Engineer: What are the two starting sequences?

Analyst: The target is a DUF2750 domain-containing protein from Chitinophaga, possibly just one domain of it: MIDQEEIDNLLAASALDRVEYCIEQIVEAAQVWVLGTESGFTMFTQDEQGVFPVWPYAEFAELLRTGEEKPEAIALERFLQHYLPHFKEQGYKIAIMPLPTGKGVVVSTHDFAEYIQVAQEADDAF
The binder is a nanobody, numbered sequentially along the chain shown, and it starts as: QVQLVESVGGLVQPGDSLRLSCAASGPTFRIYNMAWFRQVPGKEREFVSHIFLESIIVYADSVEGRFTISRDSAKRTVYLQMNTLAPEDTAAYYCAAYLGRRPLSSNPEDFDSWGQGTLVTVSS

Modelled complex:
Amino acid sequence: MIDQEEIDNLLAASALDRVEYCIEQIVEAAQVWVLGTESGFTMFTQDEQGVFPVWPYAEFAELLRTGEEKPEAIALERFLQHYLPHFKEQGYKIAIMPLPTGKGVVVSTHDFAEYIQVAQEADDAF
Amino acid sequence: QVQLVESVGGLVQPGDSLRLSCAASGPTFRIYNMAWFRQVPGKEREFVSHIFLESIIVYADSVEGRFTISRDSAKRTVYLQMNTLAPEDTAAYYCAAYLGRRPLSSNPEDFDSWGQGTLVTVSS
Repeated sequence: MIDQEEIDNLLAASALDRVEYCIEQIVEAAQVWVLGTESGFTMFTQDEQGVFPVWPYAEFAELLRTGEEKPEAIALERFLQHYLPHFKEQGYKIAIMPLPTGKGVVVSTHDFAEYIQVAQEADDAF
Repeated sequence: QVQLVESVGGLVQPGDSLRLSCAASGPTFRIYNMAWFRQVPGKEREFVSHIFLESIIVYADSVEGRFTISRDSAKRTVYLQMNTLAPEDTAAYYCAAYLGRRPLSSNPEDFDSWGQGTLVTVSS
């Protein structure tokens, strides 16, 4: 759980700062937050590209909820192994931490997985 | 030790386009962070653009929408497509690389390797 001050800081943050924060927190918590529905997950469109939004905490995902969807946590390993290949097949990319104040940086499923791996190894490196 | 070599710059007129390239060589398995900076004589180096991995890209506000960074990882080369050039874009352009595996901010002090620089002059 995060407080309002942290939320306000990230709402004002640059795109790169949000990317770094999101990946760091996803790796630390070993989970990814998304918007779920009874029948699946919410996808967005950014510049005519279908994107799957991800967040580091429910509180950020909640800022973009507009209907019956709910923030839902997915274990990071499960997200990487089961969901990313499916999104790749469907032609979707990942939007990292979209907020009301700024679109999420859009990355390929490959780059998302690689960035997660890089962040995990940096935590283990000297 | 990574070595960076920029392409030849040029003298162009306002509104023209120019494409710079920077080829990397050295023992690194993969260069995760590559960037472009520029410097007007007598001033500090100014961030232009940064690419992490293949698609995590940041631009300085002054060039966003006009400049495009890209890379060819197989050739270990980064590119800067500069469109709609203006006299204020006149500078020495430097390519930079960080050998670490985390994305960097726009701070030039964090980069490990630098090219020699190439002059771009946009006539006034």

Engineer: Which part of the target matters here?

Analyst: A patch built mainly from two helices and neighbouring strands. One helix supplies Ala15, Leu16 and Val19. The other runs from His110 to Glu121 and includes Asp111, Glu114, Tyr115, Gln117 and Val118. Strand residues Ile96, Val105, Val106 and Val107 lie nearby, with Ser108 in a loop. So the patch mixes greasy surface with several acids. Every effect I report comes from a structure prediction model's scoring of the interface; the structures are computed too, and nothing here is measured. The starting nanobody has no reliable modelled placement on the target, so its contacts can't be read.

Engineer: Trial 1 makes one change in the second binding loop, CDR2: Phe52→Trp. What happens?

Analyst: Predicted binding is reduced, so the starting design remains the template. Neither Phe52 nor Trp52 has a dependable modelled position against the target. The contacts therefore can't explain the drop.

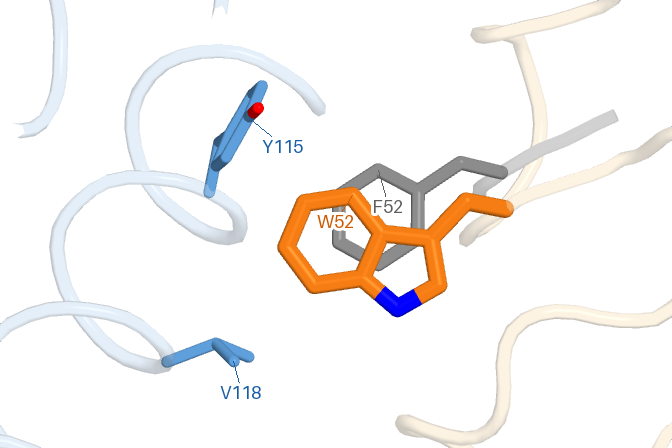
Close-up of Phe52→Trp, with the old side chain in gray, the new one in orange and the target's Tyr115 and Val118 in blue. Dashes in these pictures mark polar contacts in a single prediction; the text counts only contacts that most of the models share.

Engineer: Trial 2 makes three changes in CDR2 together: Leu53→Gly, Ser55→Asn and Ile56→Phe. How does that rank?

Analyst: It ranks higher than the starting design and becomes the template. A readable interface now appears. Phe56 lies against the target's Val19, Ile96, Val107, Asp111 and Tyr115, Asn55 only grazes Asp111, and Gly53 makes no lasting contact. A large aromatic ring plausibly suits such a greasy surface, but the three changes arrive together, so this trial can't credit any one of them.

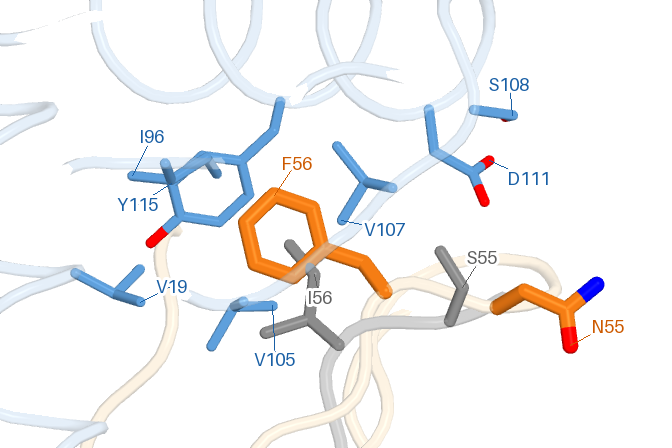
Close-up of Ile56→Phe and Ser55→Asn with the target's Val19, Ile96, Val105, Val107, Ser108, Asp111 and Tyr115.

Engineer: Trial 3 changes only position 56 of that template: Phe56→Ile. Does the ranking move?

Analyst: Yes, it ranks far lower, and the template keeps Phe56. The ring's contacts with the target's Val19, Ile96, Val107, Asp111 and Tyr115 can no longer be relied on, because the model finds no trustworthy placement for the variant. Isoleucine is greasy too, so the likely shortfall is its smaller size or its lack of an aromatic ring.

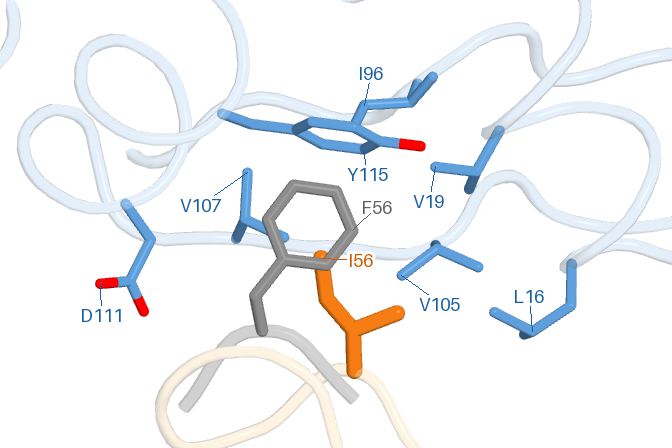
Close-up of Phe56→Ile with the target's Leu16, Val19, Ile96, Val105, Val107, Asp111 and Tyr115.

Engineer: Trial 4 tests the same position with a smaller residue, Phe56→Ala. What is the outcome?

Analyst: The modelled interaction gets much weaker, and the template stands. Phe56 starts with the same five target neighbours, while Ala56 has no dependable placement. Alanine's tiny side chain probably leaves most of that greasy surface uncovered.

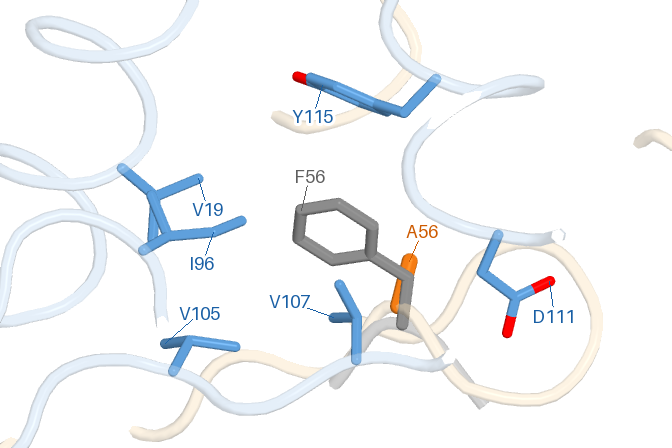
Close-up of Phe56→Ala, laid onto the earlier design's pose, with the target's Val19, Ile96, Val105, Val107, Asp111 and Tyr115.

Engineer: Trial 5 moves to the third binding loop, CDR3, with Leu104→Pro. Where does it land?

Analyst: Lower than the template, which is kept. In the template, Leu104 rests on the target's Leu16 and Tyr115, and its backbone hydrogen-bonds to Tyr115. With Pro104, no contact can be read with confidence. Proline is smaller and more rigid than leucine, which may suit this spot less well.

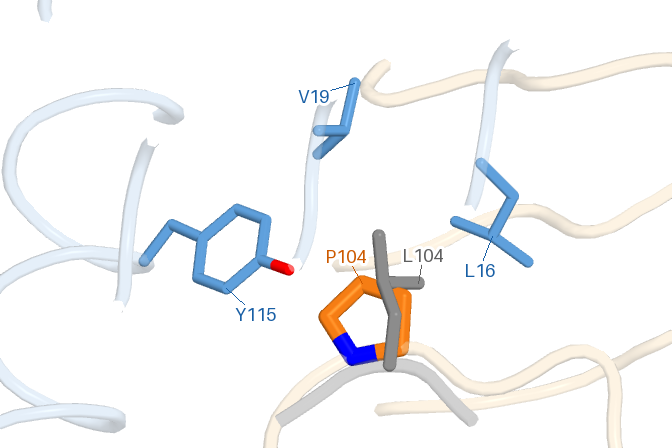
Close-up of Leu104→Pro with the target's Leu16, Val19 and Tyr115.

Engineer: Trial 6 changes two CDR3 neighbours at once: Leu104→Val and Ser105→Ile. What do the predictions say?

Analyst: Predicted binding is greatly reduced, so both original residues stay. Leu104 has the contacts just described, and Ser105 lightly meets the target's Leu16 and Glu20. Neither replacement has a reliable position. Valine is shorter than leucine and isoleucine bulkier than serine, so either swap could disturb the fit; the pair can't be separated.

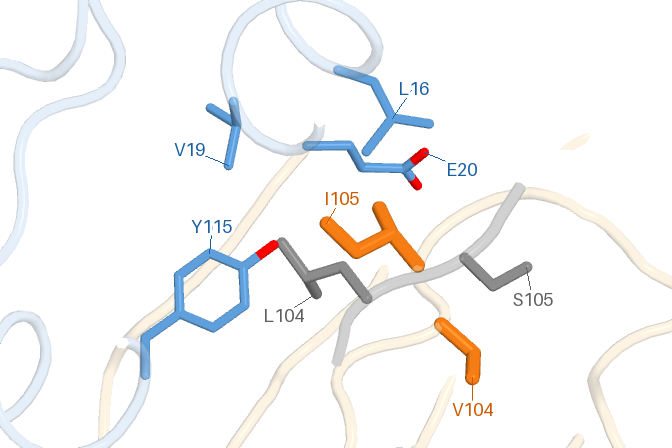
Close-up of Ser105→Ile and Leu104→Val with the target's Leu16, Val19, Glu20 and Tyr115.

Engineer: Trial 7 turns to the first binding loop, CDR1, with Tyr32→Leu. Better or worse?

Analyst: Better: predicted binding is improved, and Leu32 joins the template. Tyr32 only skims the target's Glu114, whereas Leu32 lightly meets both Glu114 and Val118. Elsewhere, the binder's Arg30 gains a salt bridge with Glu114, Glu54 gains a backbone hydrogen bond to Asp111, and Phe56 reaches Val105, while Pro103 loses Ala122. Greasy leucine probably sits more comfortably beside Val118, though the gains elsewhere may matter as much.

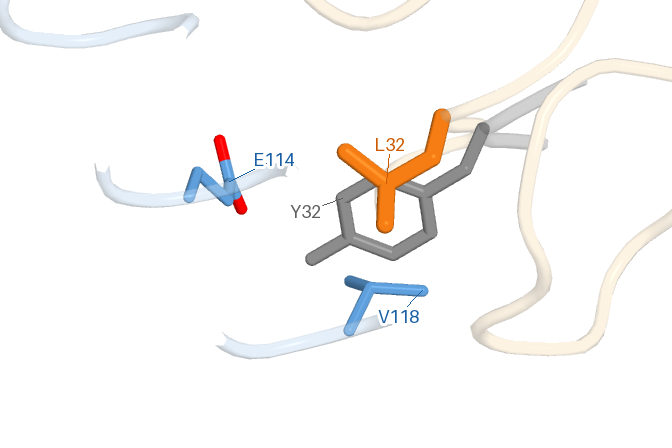
Close-up of Tyr32→Leu with the target's Glu114 and Val118.

Engineer: Trial 8 pairs two CDR2 changes: Phe56→Ile and Ile57→Thr. How does it fare?

Analyst: It ranks far lower, and the template is unchanged. Phe56 now covers the target's Val19, Ile96, Val105, Val107, Asp111 and Tyr115, while Ile57 just reaches Val105. Both replacements lack a dependable placement. Losing the aromatic ring is a likely cause, since Phe56→Ile alone also falls steeply in trial 3; what Thr57 adds can't be told.

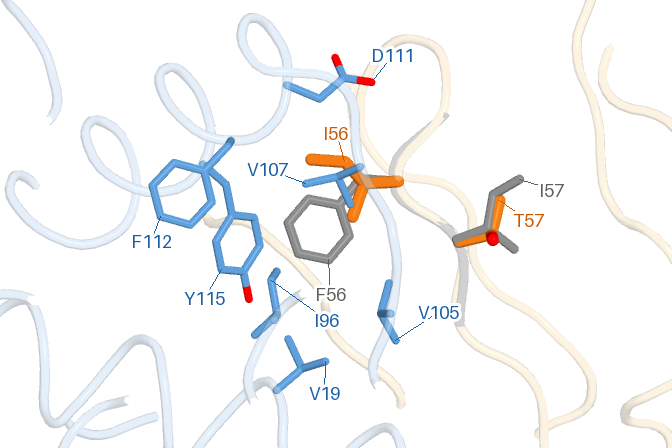
Close-up of Phe56→Ile and Ile57→Thr, laid onto the earlier design's pose, with the target's Val19, Ile96, Val105, Val107, Asp111, Phe112 and Tyr115.

Engineer: Trial 9 combines Arg30→Tyr in CDR1 with Leu104→Trp in CDR3. What is the result?

Analyst: The modelled interaction is much weaker, and neither change is kept. Before them, Arg30 forms a salt bridge with the target's Glu114, and Leu104 sits against Tyr115 while its backbone hydrogen-bonds there. Afterwards, neither position can be placed reliably. Tyrosine can't replace arginine's positive charge and tryptophan is far bulkier than leucine, so both may hurt, but the trial doesn't separate them.

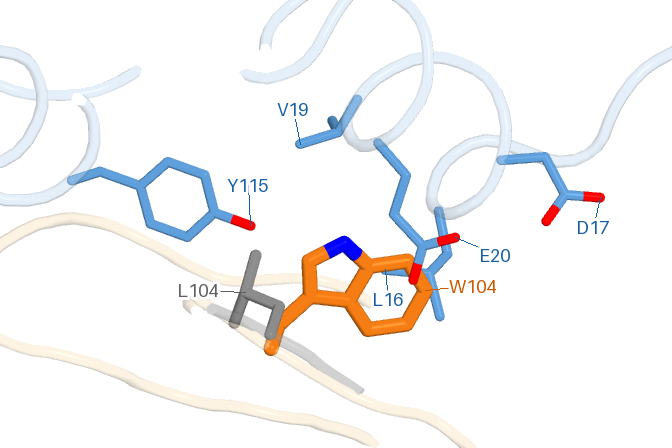
Close-up of Leu104→Trp, laid onto the earlier design's pose, with the target's Leu16, Asp17, Val19, Glu20 and Tyr115.

Engineer: Trial 10 goes back to CDR2 for a single change, Ile57→Ala. Where does it rank?

Analyst: Higher, so Ala57 enters the template. The contacts don't show why. Ala57 grazes the target's Val105 just as Ile57 does, and the binder's Val58 even loses its contact with Ala15. All that can be said is that a large side chain seems unnecessary at 57.

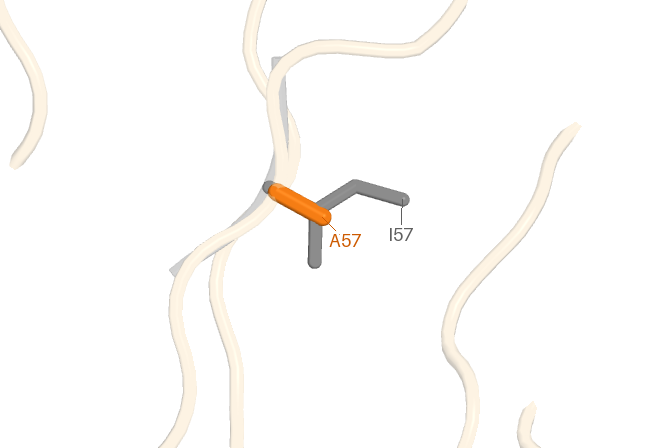
Close-up of Ile57→Ala, where no target residue is close enough to be drawn.

Engineer: Trial 11 makes two CDR3 changes, Tyr98→Arg and Ser106→Asp. What do they do together?

Analyst: Together they make the modelled interaction stronger, and both are carried forward. Position 98 has no lasting target contact before or after. At 106, serine's light touch on the target's Leu16 becomes firmer contact from aspartate, and the binder's unchanged Arg101 now lies against Glu121. An acid beside a leucine isn't an obvious match, so the contacts explain the gain only partly, and neither change can claim it.

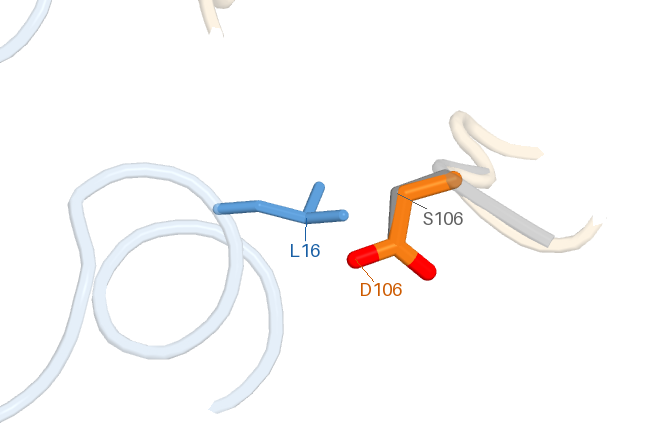
Close-up of Ser106→Asp with the target's Leu16.

Engineer: Trial 12 makes three changes: Leu32→Asp in CDR1, plus Arg101→Lys and Leu104→Arg in CDR3. What follows?

Analyst: A large drop in predicted binding, so the template keeps all three original residues. There, Leu32 skims the target's Glu114 and Val118. Arg101 forms salt bridges with Glu114 and Glu121, hydrogen-bonds to Gln117 and rests on Val118. Leu104 covers Leu16 and Tyr115, with its backbone hydrogen bond to Tyr115. None of the replacements is placed dependably. Asp32 would bring negative charge towards Glu114 and Arg104 would put charge on a greasy spot, but the shares of blame are unknown.

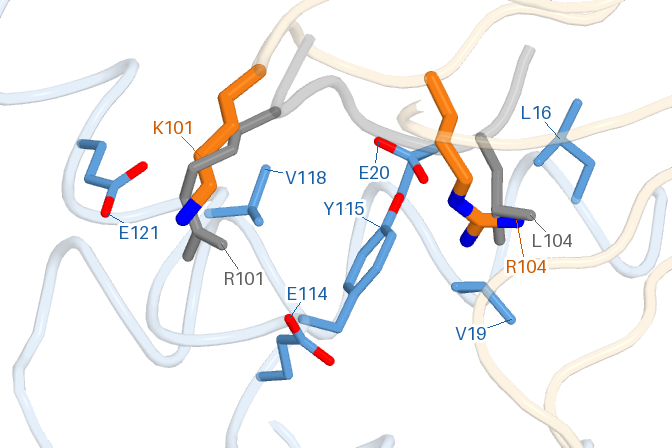
Close-up of Leu104→Arg and Arg101→Lys, laid onto the earlier design's pose, with the target's Leu16, Val19, Glu20, Glu114, Tyr115, Val118 and Glu121.

Engineer: Trial 13 revisits position 106 in CDR3 with Asp106→Trp. How does it compare?

Analyst: It ranks far below the template, which keeps Asp106. That aspartate rests on the target's Leu16, and Trp106 has no reliable placement. Greasiness alone should not trouble Leu16, so tryptophan's bulk is the likelier problem.

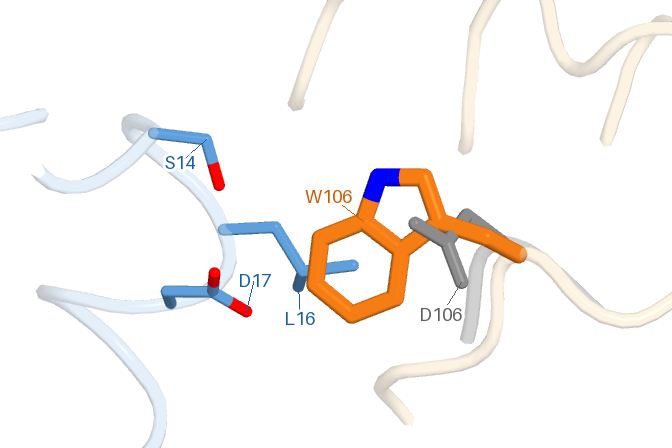
Close-up of Asp106→Trp, laid onto the earlier design's pose, with the target's Ser14, Leu16 and Asp17.

Engineer: Trial 14 joins Phe29→Glu in CDR1 with Asn55→Thr in CDR2. What is the effect?

Analyst: Predicted binding is improved, and both changes enter the template. Asn55 has only a backbone hydrogen bond to the target's Asp111. Thr55 keeps that bond, and its side chain adds hydrogen bonds to Asp111 and to both the side chain and backbone of Ser108. In exchange, Phe56 loses its own contact and backbone hydrogen bond with Asp111. Position 29 makes no lasting contact either way. Threonine's small polar side chain seems to suit this polar corner, though Glu29's share remains untested.

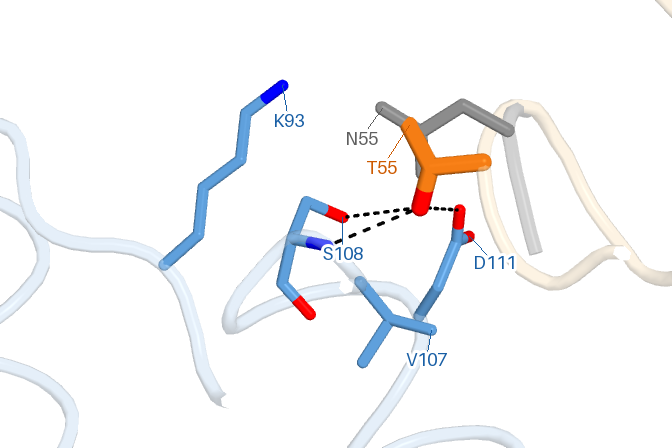
Close-up of Asn55→Thr with the target's Lys93, Val107, Ser108 and Asp111.

Engineer: Trial 15 changes Ser105→Gln in CDR3. Does it help or hurt?

Analyst: It hurts badly: the modelled interaction is much weaker, and Ser105 stays. Serine merely grazes the target's Leu16, and Gln105 has no trustworthy position. So slight a contact doesn't account for so large a fall, though glutamine's extra length may be hard to accommodate.

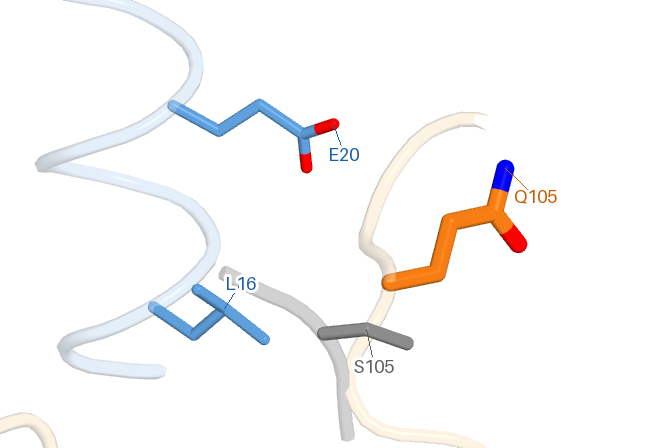
Close-up of Ser105→Gln, laid onto the earlier design's pose, with the target's Leu16 and Glu20.

Engineer: Trial 16 tries an acid at the same place, Ser105→Asp. What is the verdict?

Analyst: Again far lower in the ranking, with Ser105 retained. The same light touch on the target's Leu16 gives way to no dependable placement. Aspartate is closer to serine in size but adds a negative charge, which may be unwelcome beside a leucine.

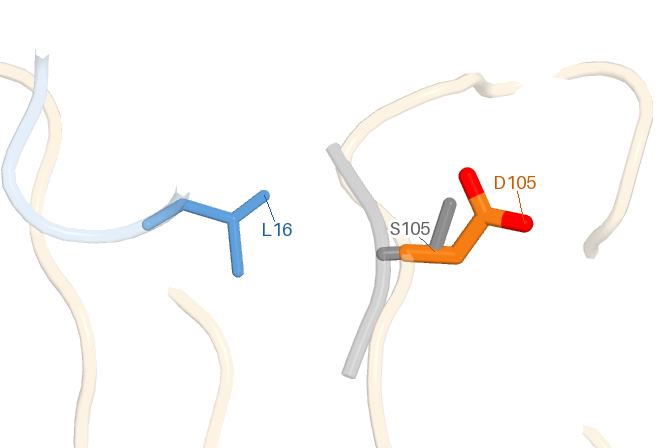
Close-up of Ser105→Asp, laid onto the earlier design's pose, with the target's Leu16.

Engineer: Which design comes out on top?

Analyst: The template from trial 14, which ranks far above the start and has a confidently modelled interface. It carries Phe29→Glu, Tyr32→Leu, Leu53→Gly, Ser55→Thr, Ile56→Phe, Ile57→Ala, Tyr98→Arg and Ser106→Asp: QVQLVESVGGLVQPGDSLRLSCAASGPTERILNMAWFRQVPGKEREFVSHIFGETFAVYADSVEGRFTISRDSAKRTVYLQMNTLAPEDTAAYYCAARLGRRPLSDNPEDFDSWGQGTLVTVSS

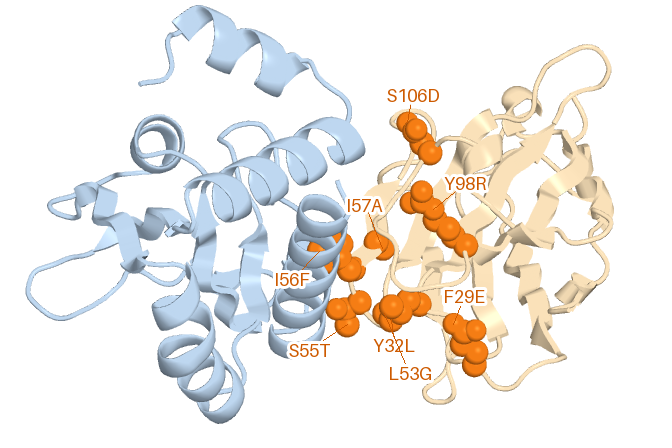
The whole final complex, with the target in pale blue, the binder in pale orange and the side chains that differ from the start as orange spheres.

Engineer: So what does this target want from a binder?

Analyst: The predictions favor a large aromatic at the centre of CDR2. Phe56 covers the target's Val19, Ile96, Val105, Val107 and Tyr115, and isoleucine or alanine there costs a great deal. Beside it, a small polar residue such as Thr55 can hydrogen-bond to Ser108 and Asp111, though its gain arrives together with Glu29. Phe52, which ends up against Glu114, Tyr115 and Val118, is better left alone than changed to tryptophan.

The target's acids call for positive charge. Arg30 pairs with Glu114, and Arg101 with Glu114 and Glu121. Replacing either coincides with a large loss, but always alongside other changes, so their individual worth is unproven.

In CDR3, Leu104 fits against Leu16 and Tyr115. Proline alone is worse there, and valine, tryptophan and arginine all appear in combinations that fall steeply. Ser105 is best kept: glutamine and aspartate each fail alone, and isoleucine fails in a pair. At 106, aspartate is favored over tryptophan, while its advantage over serine is tied up with Arg98. Finally, leucine is favored over tyrosine at 32, and alanine over isoleucine at 57. What to avoid, then, is shrinking the central aromatic, crowding the tip of CDR3, or giving up the arginines that face the acids.